Substitutions in a minibinder against a DUF4893 domain-containing protein

The target is a DUF4893 domain-containing protein from Alphaproteobacteria.

Target sequence: MNLIKFYLALFIISLSLSKLAFATEDFLDYKLDIIVNTDNDISKKNVAEDEIIKGTLFGKIKNTSYKAFKETTLECDLLGRSYKGRGFSCGFAVVEDLNGLCYFNNSNSKDILITSWKCSTTAGLDGDAYCKGKLSIIQGFGKFAGVLGFGEIEMPLAKTLISNKQSYPMRLTMKIKYPSNIKKN

Starting minibinder sequence: SFEMMIQMALRVARAGLRKARRELKEKRRIKREYGPSMAERTRAEVSEHISVLEEVIAELELARDILKSL

Backbone model:
Amino acid sequence: MNLIKFYLALFIISLSLSKLAFATEDFLDYKLDIIVNTDNDISKKNVAEDEIIKGTLFGKIKNTSYKAFKETTLECDLLGRSYKGRGFSCGFAVVEDLNGLCYFNNSNSKDILITSWKCSTTAGLDGDAYCKGKLSIIQGFGKFAGVLGFGEIEMPLAKTLISNKQSYPMRLTMKIKYPSNIKKN
Amino acid sequence: SFEMMIQMALRVARAGLRKARRELKEKRRIKREYGPSMAERTRAEVSEHISVLEEVIAELELARDILKSL
Repeated sequence: MNLIKFYLALFIISLSLSKLAFATEDFLDYKLDIIVNTDNDISKKNVAEDEIIKGTLFGKIKNTSYKAFKETTLECDLLGRSYKGRGFSCGFAVVEDLNGLCYFNNSNSKDILITSWKCSTTAGLDGDAYCKGKLSIIQGFGKFAGVLGFGEIEMPLAKTLISNKQSYPMRLTMKIKYPSNIKKN
Repeated sequence: SFEMMIQMALRVARAGLRKARRELKEKRRIKREYGPSMAERTRAEVSEHISVLEEVIAELELARDILKSL
């Protein structure tokens, strides 16, 4: 056995595993339960057989153990398309497609997290509906500066679709990687 | 064994690389839809993460090839 080659291989493995462990250990998991409210400016415009939907979702994150999201307000753009009755094909009953940007803002600081979001609403049995999809971190500021991440969104709509003067539960799961070292809080 | 450890590490690194590449594609979609300044810093961080994972994969493959030559 060539001892020089063997020790070189071990050094390379050691270096590579160190890099890999560092890169994979930085993601923190967040599970957020938020009540969001539509404002009075949800608008719907008929376009042929569909509707275009515009508006805003507002919420506040309360009773969380995550320091990163204490006293955090949420404002999400709501932009979408309703397929009305055409969305009820067997097995693929997508009623609405929603998307936009979300702003997470700490009320007393410059800590801002901007995400994209999207979800597709399906109508369940007897008028139950739920919107499921994904979000992605676009940009962070303050303690979120340089973060990477992605997540899943679920918004049970019960018997209503997105409409004015409604409250909806929103469940977010996110994995957030903070840049090297100092910003892990 | 070292070969098994390398195989496990390669699986983890390759899975991480696939995830990071999907995230970069999403960040590029956001640039197209919302403008070039949106997510610029985050795109740079994802690109660096991809570069590190590519480096790790190449290094593990080299180590595997060295060990096979013994």

All structures and effects on binding described here are computed predictions, not laboratory measurements.

1. The first mutant combines Thr42Asn, Glu55Trp and Ala63Trp in the binder's second helix and is expected to reduce affinity sharply. In the starting design, our reference, Thr42 hydrogen-bonds to the backbone of target Ile138, Glu55 forms a salt bridge with target Lys19, and Ala63 rests against target Ile12 and Ile13. The mutant cannot be placed reliably on the target. Crowding by tryptophan is plausible, but no single substitution can be blamed. The reference stays.

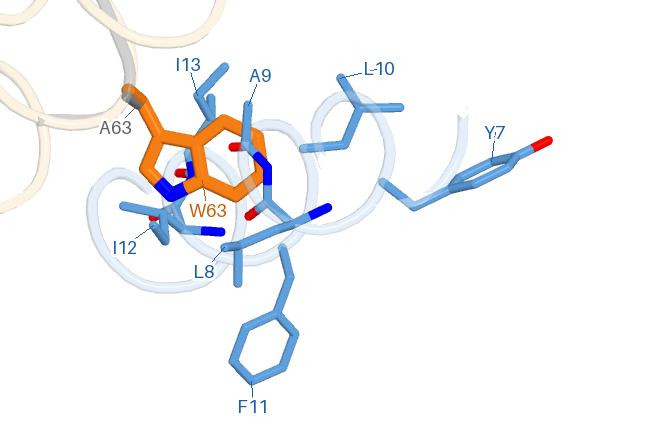
Ala63Trp overlaid on the earlier pose near target residues Tyr7 to Ile13, with the old side chain gray, the new one orange and the target blue. Here and below, any dashes link polar atoms that lie close in one sampled model; a bond that most other predictions lack is treated as absent in the text.

2. Ile30Val, in the first helix, is expected to leave affinity about the same. Isoleucine lies against target Ser116 and Ile138, whereas the shorter valine only grazes target Phe150 in a shifted pose. Binder Met38 and Thr42 lose packing while Glu33 gains a salt bridge to target Lys134, so gains may offset losses. Ile30 is retained.

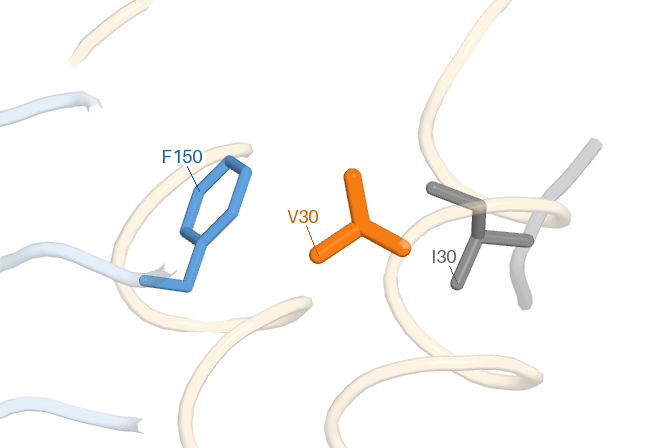
Ile30Val beside target Phe150, with the old binder superimposed on the new pose.

3. A large gain in affinity is expected from Glu23Ser, also in the first helix. The glutamate hydrogen-bonds to the backbone of target Gly149; the serine instead nestles against target Phe27 and Phe150. The pose shifts, and binder Arg22 now reaches target Phe150 and the backbone of Gly151. Removing a long, charged side chain probably lets the helix settle against this aromatic surface. This mutant becomes the reference.

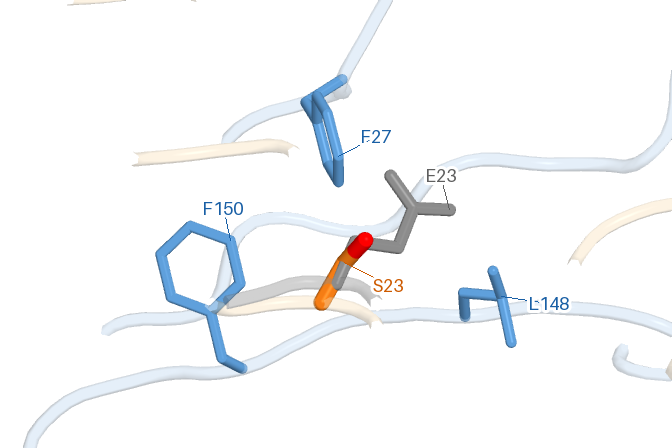
Glu23Ser with target Phe27, Leu148 and Phe150, the old binder superimposed on the new pose.

4. Together, Pro36Glu, Glu45Gln and Val52Thr are expected to hurt binding badly. Position 36 has no stable contact before or after. Glu45 forms a salt bridge with target Lys177 and a hydrogen bond with Ser180, and the neutral glutamine keeps neither. Val52 touches target Lys19, Phe22 and Ala23, while the more polar threonine reaches only Ala23. Either loss could matter, as could a backbone effect of removing proline. None of these substitutions is kept.

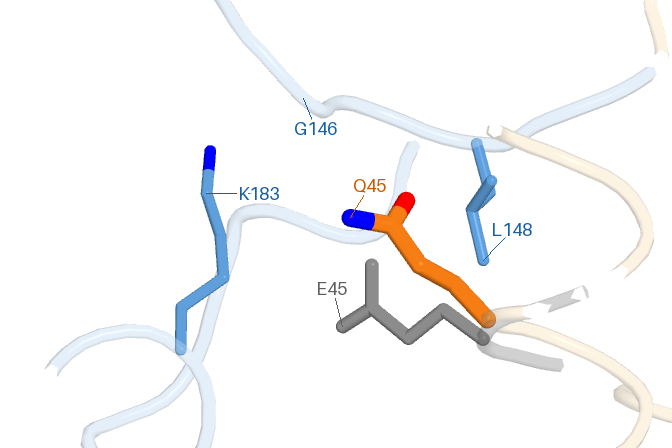
Glu45Gln with target Gly146, Leu148 and Lys183, the old binder superimposed on the new pose.

5. Ala39Ser, in the loop between the binder's helices, is expected to enhance affinity. Alanine sits against target Gly146, but after another shift in pose, the serine's backbone hydrogen-bonds to Ser136 on a target strand. Binder Met5 and Ile6 also gain packing against target Phe6, while some other first-helix contacts disappear. Since the new bond uses the binder's backbone, the benefit may come from repositioning more than from the hydroxyl itself. Ser39 joins the reference.

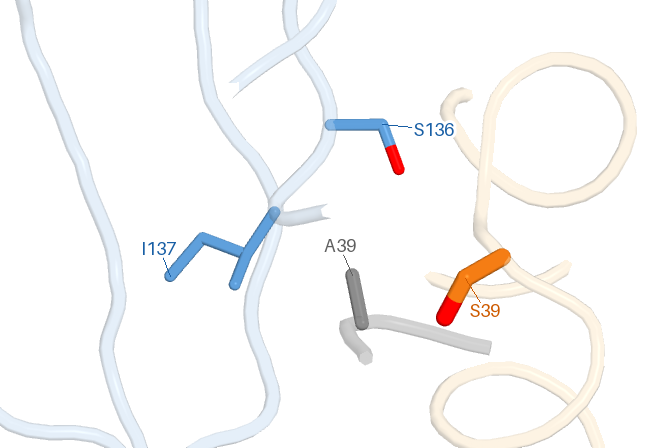
Ala39Ser near target Ser136 and Ile137, with the old binder superimposed on the new pose.

6. Val56Ser is expected neither to help nor to hurt. From the second helix, valine packs against target Ser16, Lys19 and Leu20. Serine trades this for a hydrogen bond to the backbone of target Ser16, while binder Ala20 and Glu59 pick up packing with target Leu20 and Lys19, respectively. The exchange appears roughly even, and the reference keeps Val56.

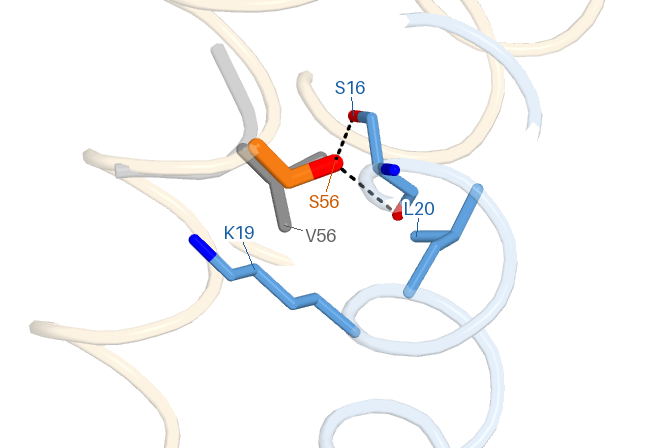
Val56Ser facing target Ser16, Lys19 and Leu20.

7. Little change in affinity is expected with Ser23Val. In the current pose, binder Ser23 only brushes target Ala23 and Thr24, and valine makes firmer contact with Thr24. Its similar performance suggests that the earlier gain owes more to removing glutamate than to anything specific to serine. Ser23 stays.

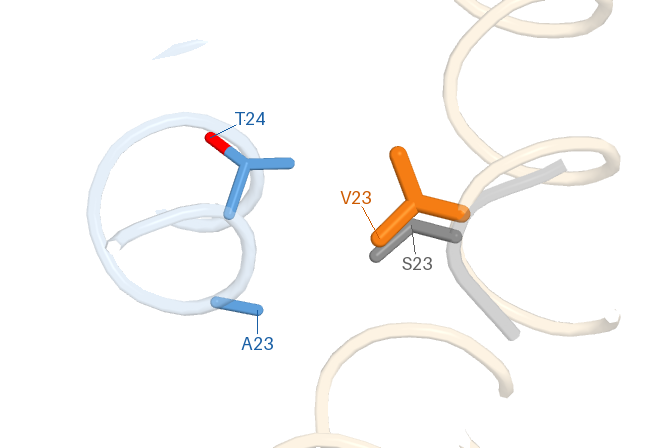
Ser23Val next to target Ala23 and Thr24.

8. Tyr34Phe, near the end of the first helix, is expected to have no appreciable effect on binding. Both rings lie against target Lys134, Phe150, Gly151 and Glu152, but phenylalanine lacks the hydroxyl that hydrogen-bonds to Glu152. That bond seems dispensable, perhaps because water can satisfy the same groups. The reference is unchanged.

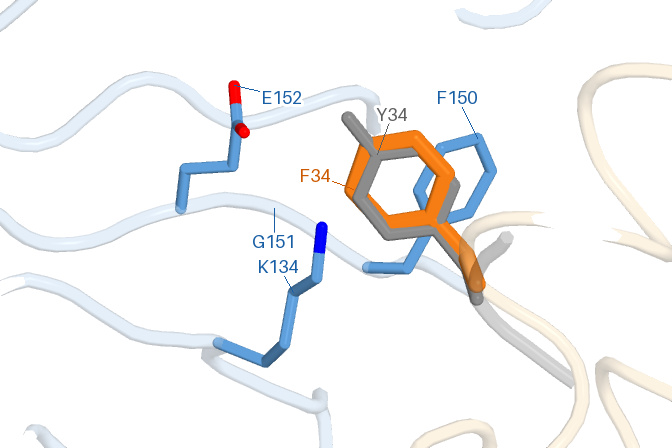
Tyr34Phe against target Lys134, Phe150, Gly151 and Glu152.

9. The mutant carrying Phe2Met, Glu55Phe and Ala63Pro is expected to bind about as well as the reference. Methionine keeps contact with target Leu3 and Phe6 but loses Asn2. Phe55 replaces the salt bridge to target Lys19 with packing against that residue. Pro63 touches target Ala9, Ile12 and Ile13 just as alanine does, although proline often distorts helices, and nearby binder Leu62 and Ile66 lose some packing. Opposing effects could be hidden in this combination, which is not adopted.

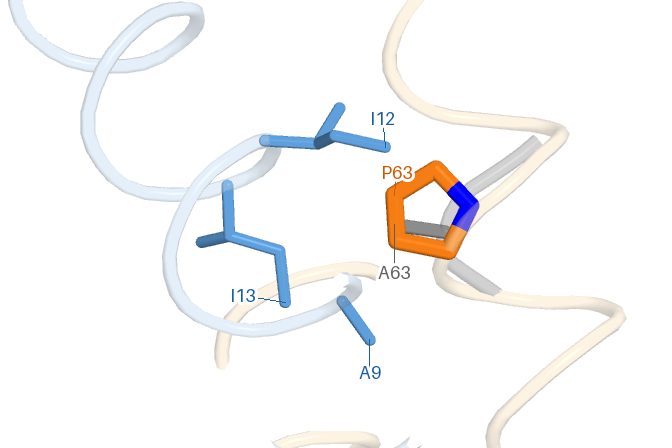
Ala63Pro beside target Ala9, Ile12 and Ile13.

10. With Leu67Met, near the binder's C-terminus, affinity is expected to hold steady. Leucine packs against target Phe6 and Ala9, and the longer, flexible methionine reaches Leu10 as well. Meanwhile, binder Leu62 loses touch with target Ile12. Either hydrophobic side chain seems to suit this greasy helix face, and Leu67 remains.

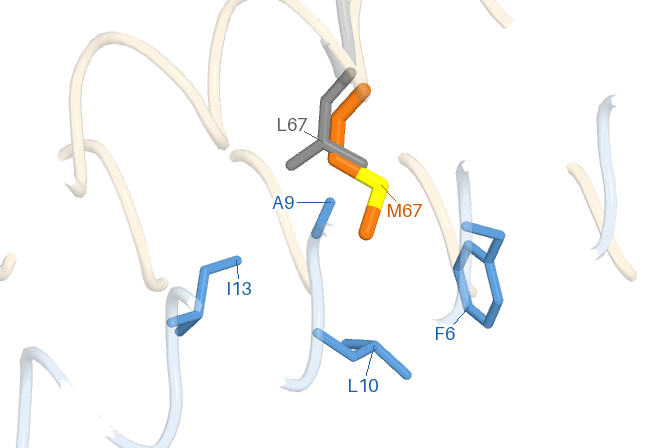
Leu67Met among target Phe6, Ala9, Leu10 and Ile13.

11. Combining Ser37Arg, His49Tyr and Ala63Leu is expected to reduce affinity greatly. Arg37 preserves serine's contacts with target Lys134 and Ser136, and Leu63 has the same partners as alanine. Tyr49 still touches target Phe22 and Ala23, but swaps histidine's hydrogen bond to the Ala23 backbone for one to Lys177. Elsewhere, binder Ser39 loses its bond to target Ser136. The larger side chains may disturb the fit, though the contacts do not clearly explain so large a drop. The mutant is set aside.

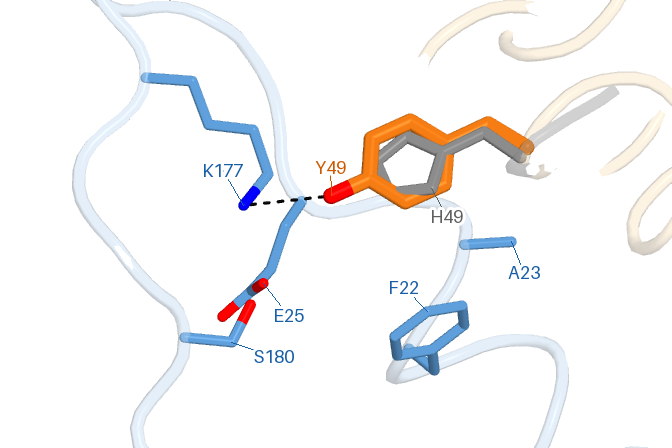
His49Tyr with target Phe22, Ala23, Glu25, Lys177 and Ser180.

12. Ala13Gln, Ile30Trp and Glu45Lys together are expected to help binding. Gln13 touches target Ile13, as alanine does. Where Ile30 reaches only target Phe150, the broad tryptophan ring also covers Phe27 and Lys175. Lys45 keeps glutamate's packing against target Leu148 and Lys177 and removes a repulsion with Glu25, but turns the Lys177 salt bridge into a meeting of positive charges. The added aromatic packing is an appealing explanation, though no mutant tests it alone. All three substitutions enter the reference.

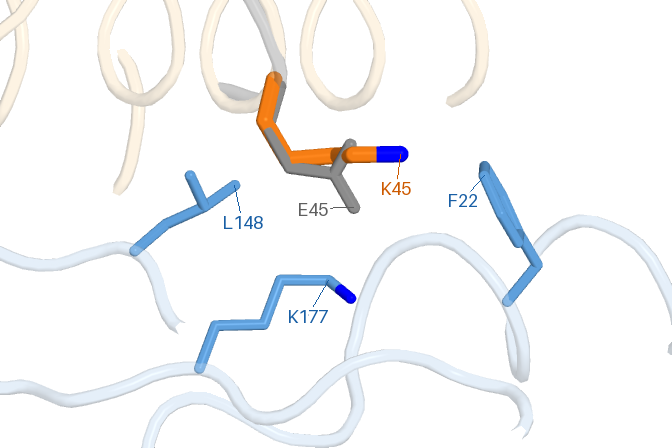
Glu45Lys near target Phe22, Leu148 and Lys177.

13. Ser39Asn is expected to make essentially no difference to affinity. The binder's backbone still hydrogen-bonds to target Ser136, and asparagine adds a bond to the backbone of target Ile137. The cost of stripping water from the amide may cancel that gain. Ser39 is kept.

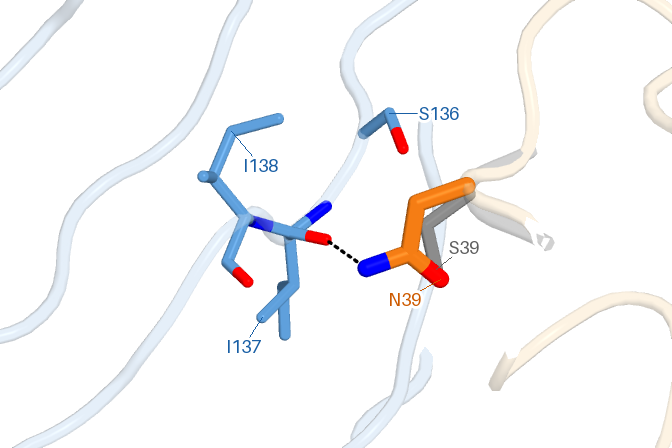
Ser39Asn alongside target Ser136, Ile137 and Ile138.

14. A steep loss of affinity is expected from Ala9Lys, in the first helix. The alanine lightly touches target Phe6, Leu10 and Ile13. Lysine finds no lasting partner, and the binder adopts a different pose. A charge is probably too costly to bury against this hydrophobic patch, so the reference retains Ala9.

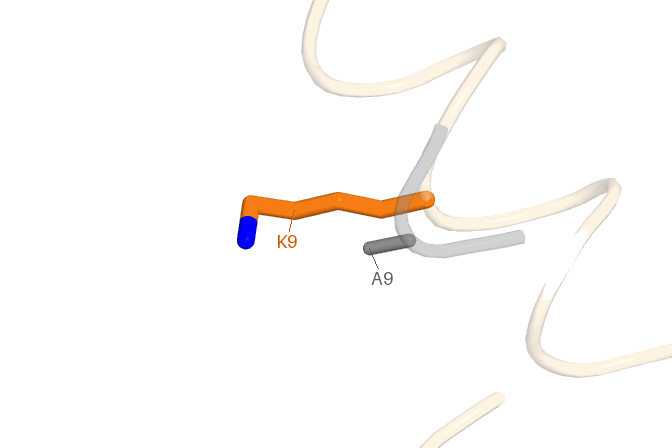
Ala9Lys, with the old binder superimposed on the new pose and no target residue near enough to draw.

15. Tyr34Trp is expected to leave binding much as it is. Like tyrosine, tryptophan packs against target Lys134, Phe150 and Glu152, but it hydrogen-bonds to the backbone of Gly151 instead of to Glu152. Taken with the phenylalanine mutant, this suggests that ring packing matters more here than any particular hydrogen bond. Tyr34 stays.

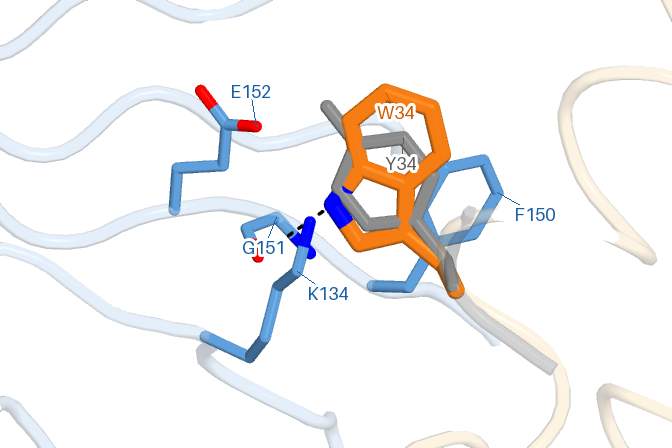
Tyr34Trp against target Lys134, Phe150, Gly151 and Glu152.

16. Ala9Phe is expected to be neutral for affinity. The ring turns alanine's light touch into real packing against target Phe6 and Leu10, while binder Phe2 loses contact with target Asn2. Because this bulky residue fits, lysine's effect at the same position more likely reflects charge than size. The reference is again unchanged.

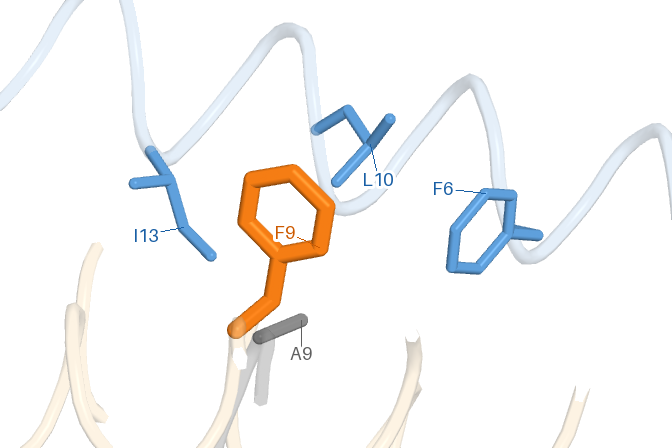
Ala9Phe facing target Phe6, Leu10 and Ile13.

The best design overall is mutant 12, which carries Ala13Gln, Glu23Ser, Ile30Trp, Ala39Ser and Glu45Lys. Its interface is modelled with confidence, and it is expected to bind far more strongly than the starting design.

Final sequence: SFEMMIQMALRVQRAGLRKARRSLKEKRRWKREYGPSMSERTRAKVSEHISVLEEVIAELELARDILKSL

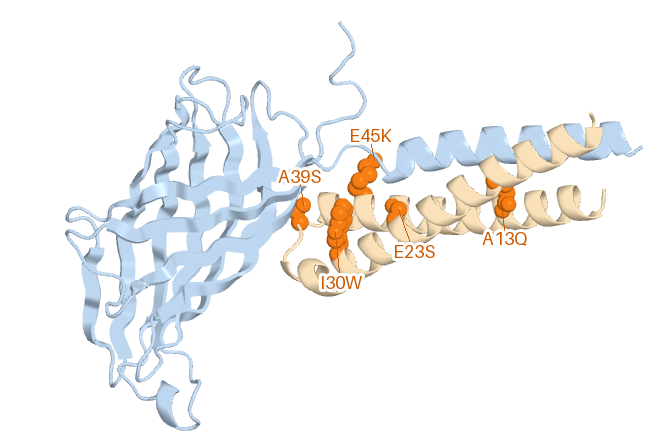
The final complex, with the target pale blue, the binder pale orange and the side chains that differ from the start as orange spheres.

The predictions favor a binder that covers both the target's N-terminal helix and its neighboring strands. Along that helix, hydrophobic side chains at binder positions 2, 5, 6, 60, 62, 63, 66, 67 and 70 meet a surface built around target Phe6, Ala9, Ile12 and Ile13. Binder position 9 accepts alanine or phenylalanine, but lysine should be avoided. Keeping position 63 small is prudent, although leucine and tryptophan appear only in combinations. Farther along, the favored design retains His49 and Val52 against target Phe22 and Ala23, with Glu55 and Glu59 paired to target Lys19.

On the strands, the predictions favor an aromatic ring at binder position 34, with tyrosine, phenylalanine and tryptophan about equal, and serine or asparagine at 39, whose backbone bonds to target Ser136. Trp30 against target Phe27 and Phe150 is favored as part of a combination with Gln13 and Lys45. Binder position 23 is best kept small and uncharged, avoiding glutamate. Throughout, an extra contact or hydrogen bond often brings no expected gain, while both single substitutions that are expected to help also change how the binder sits on the target.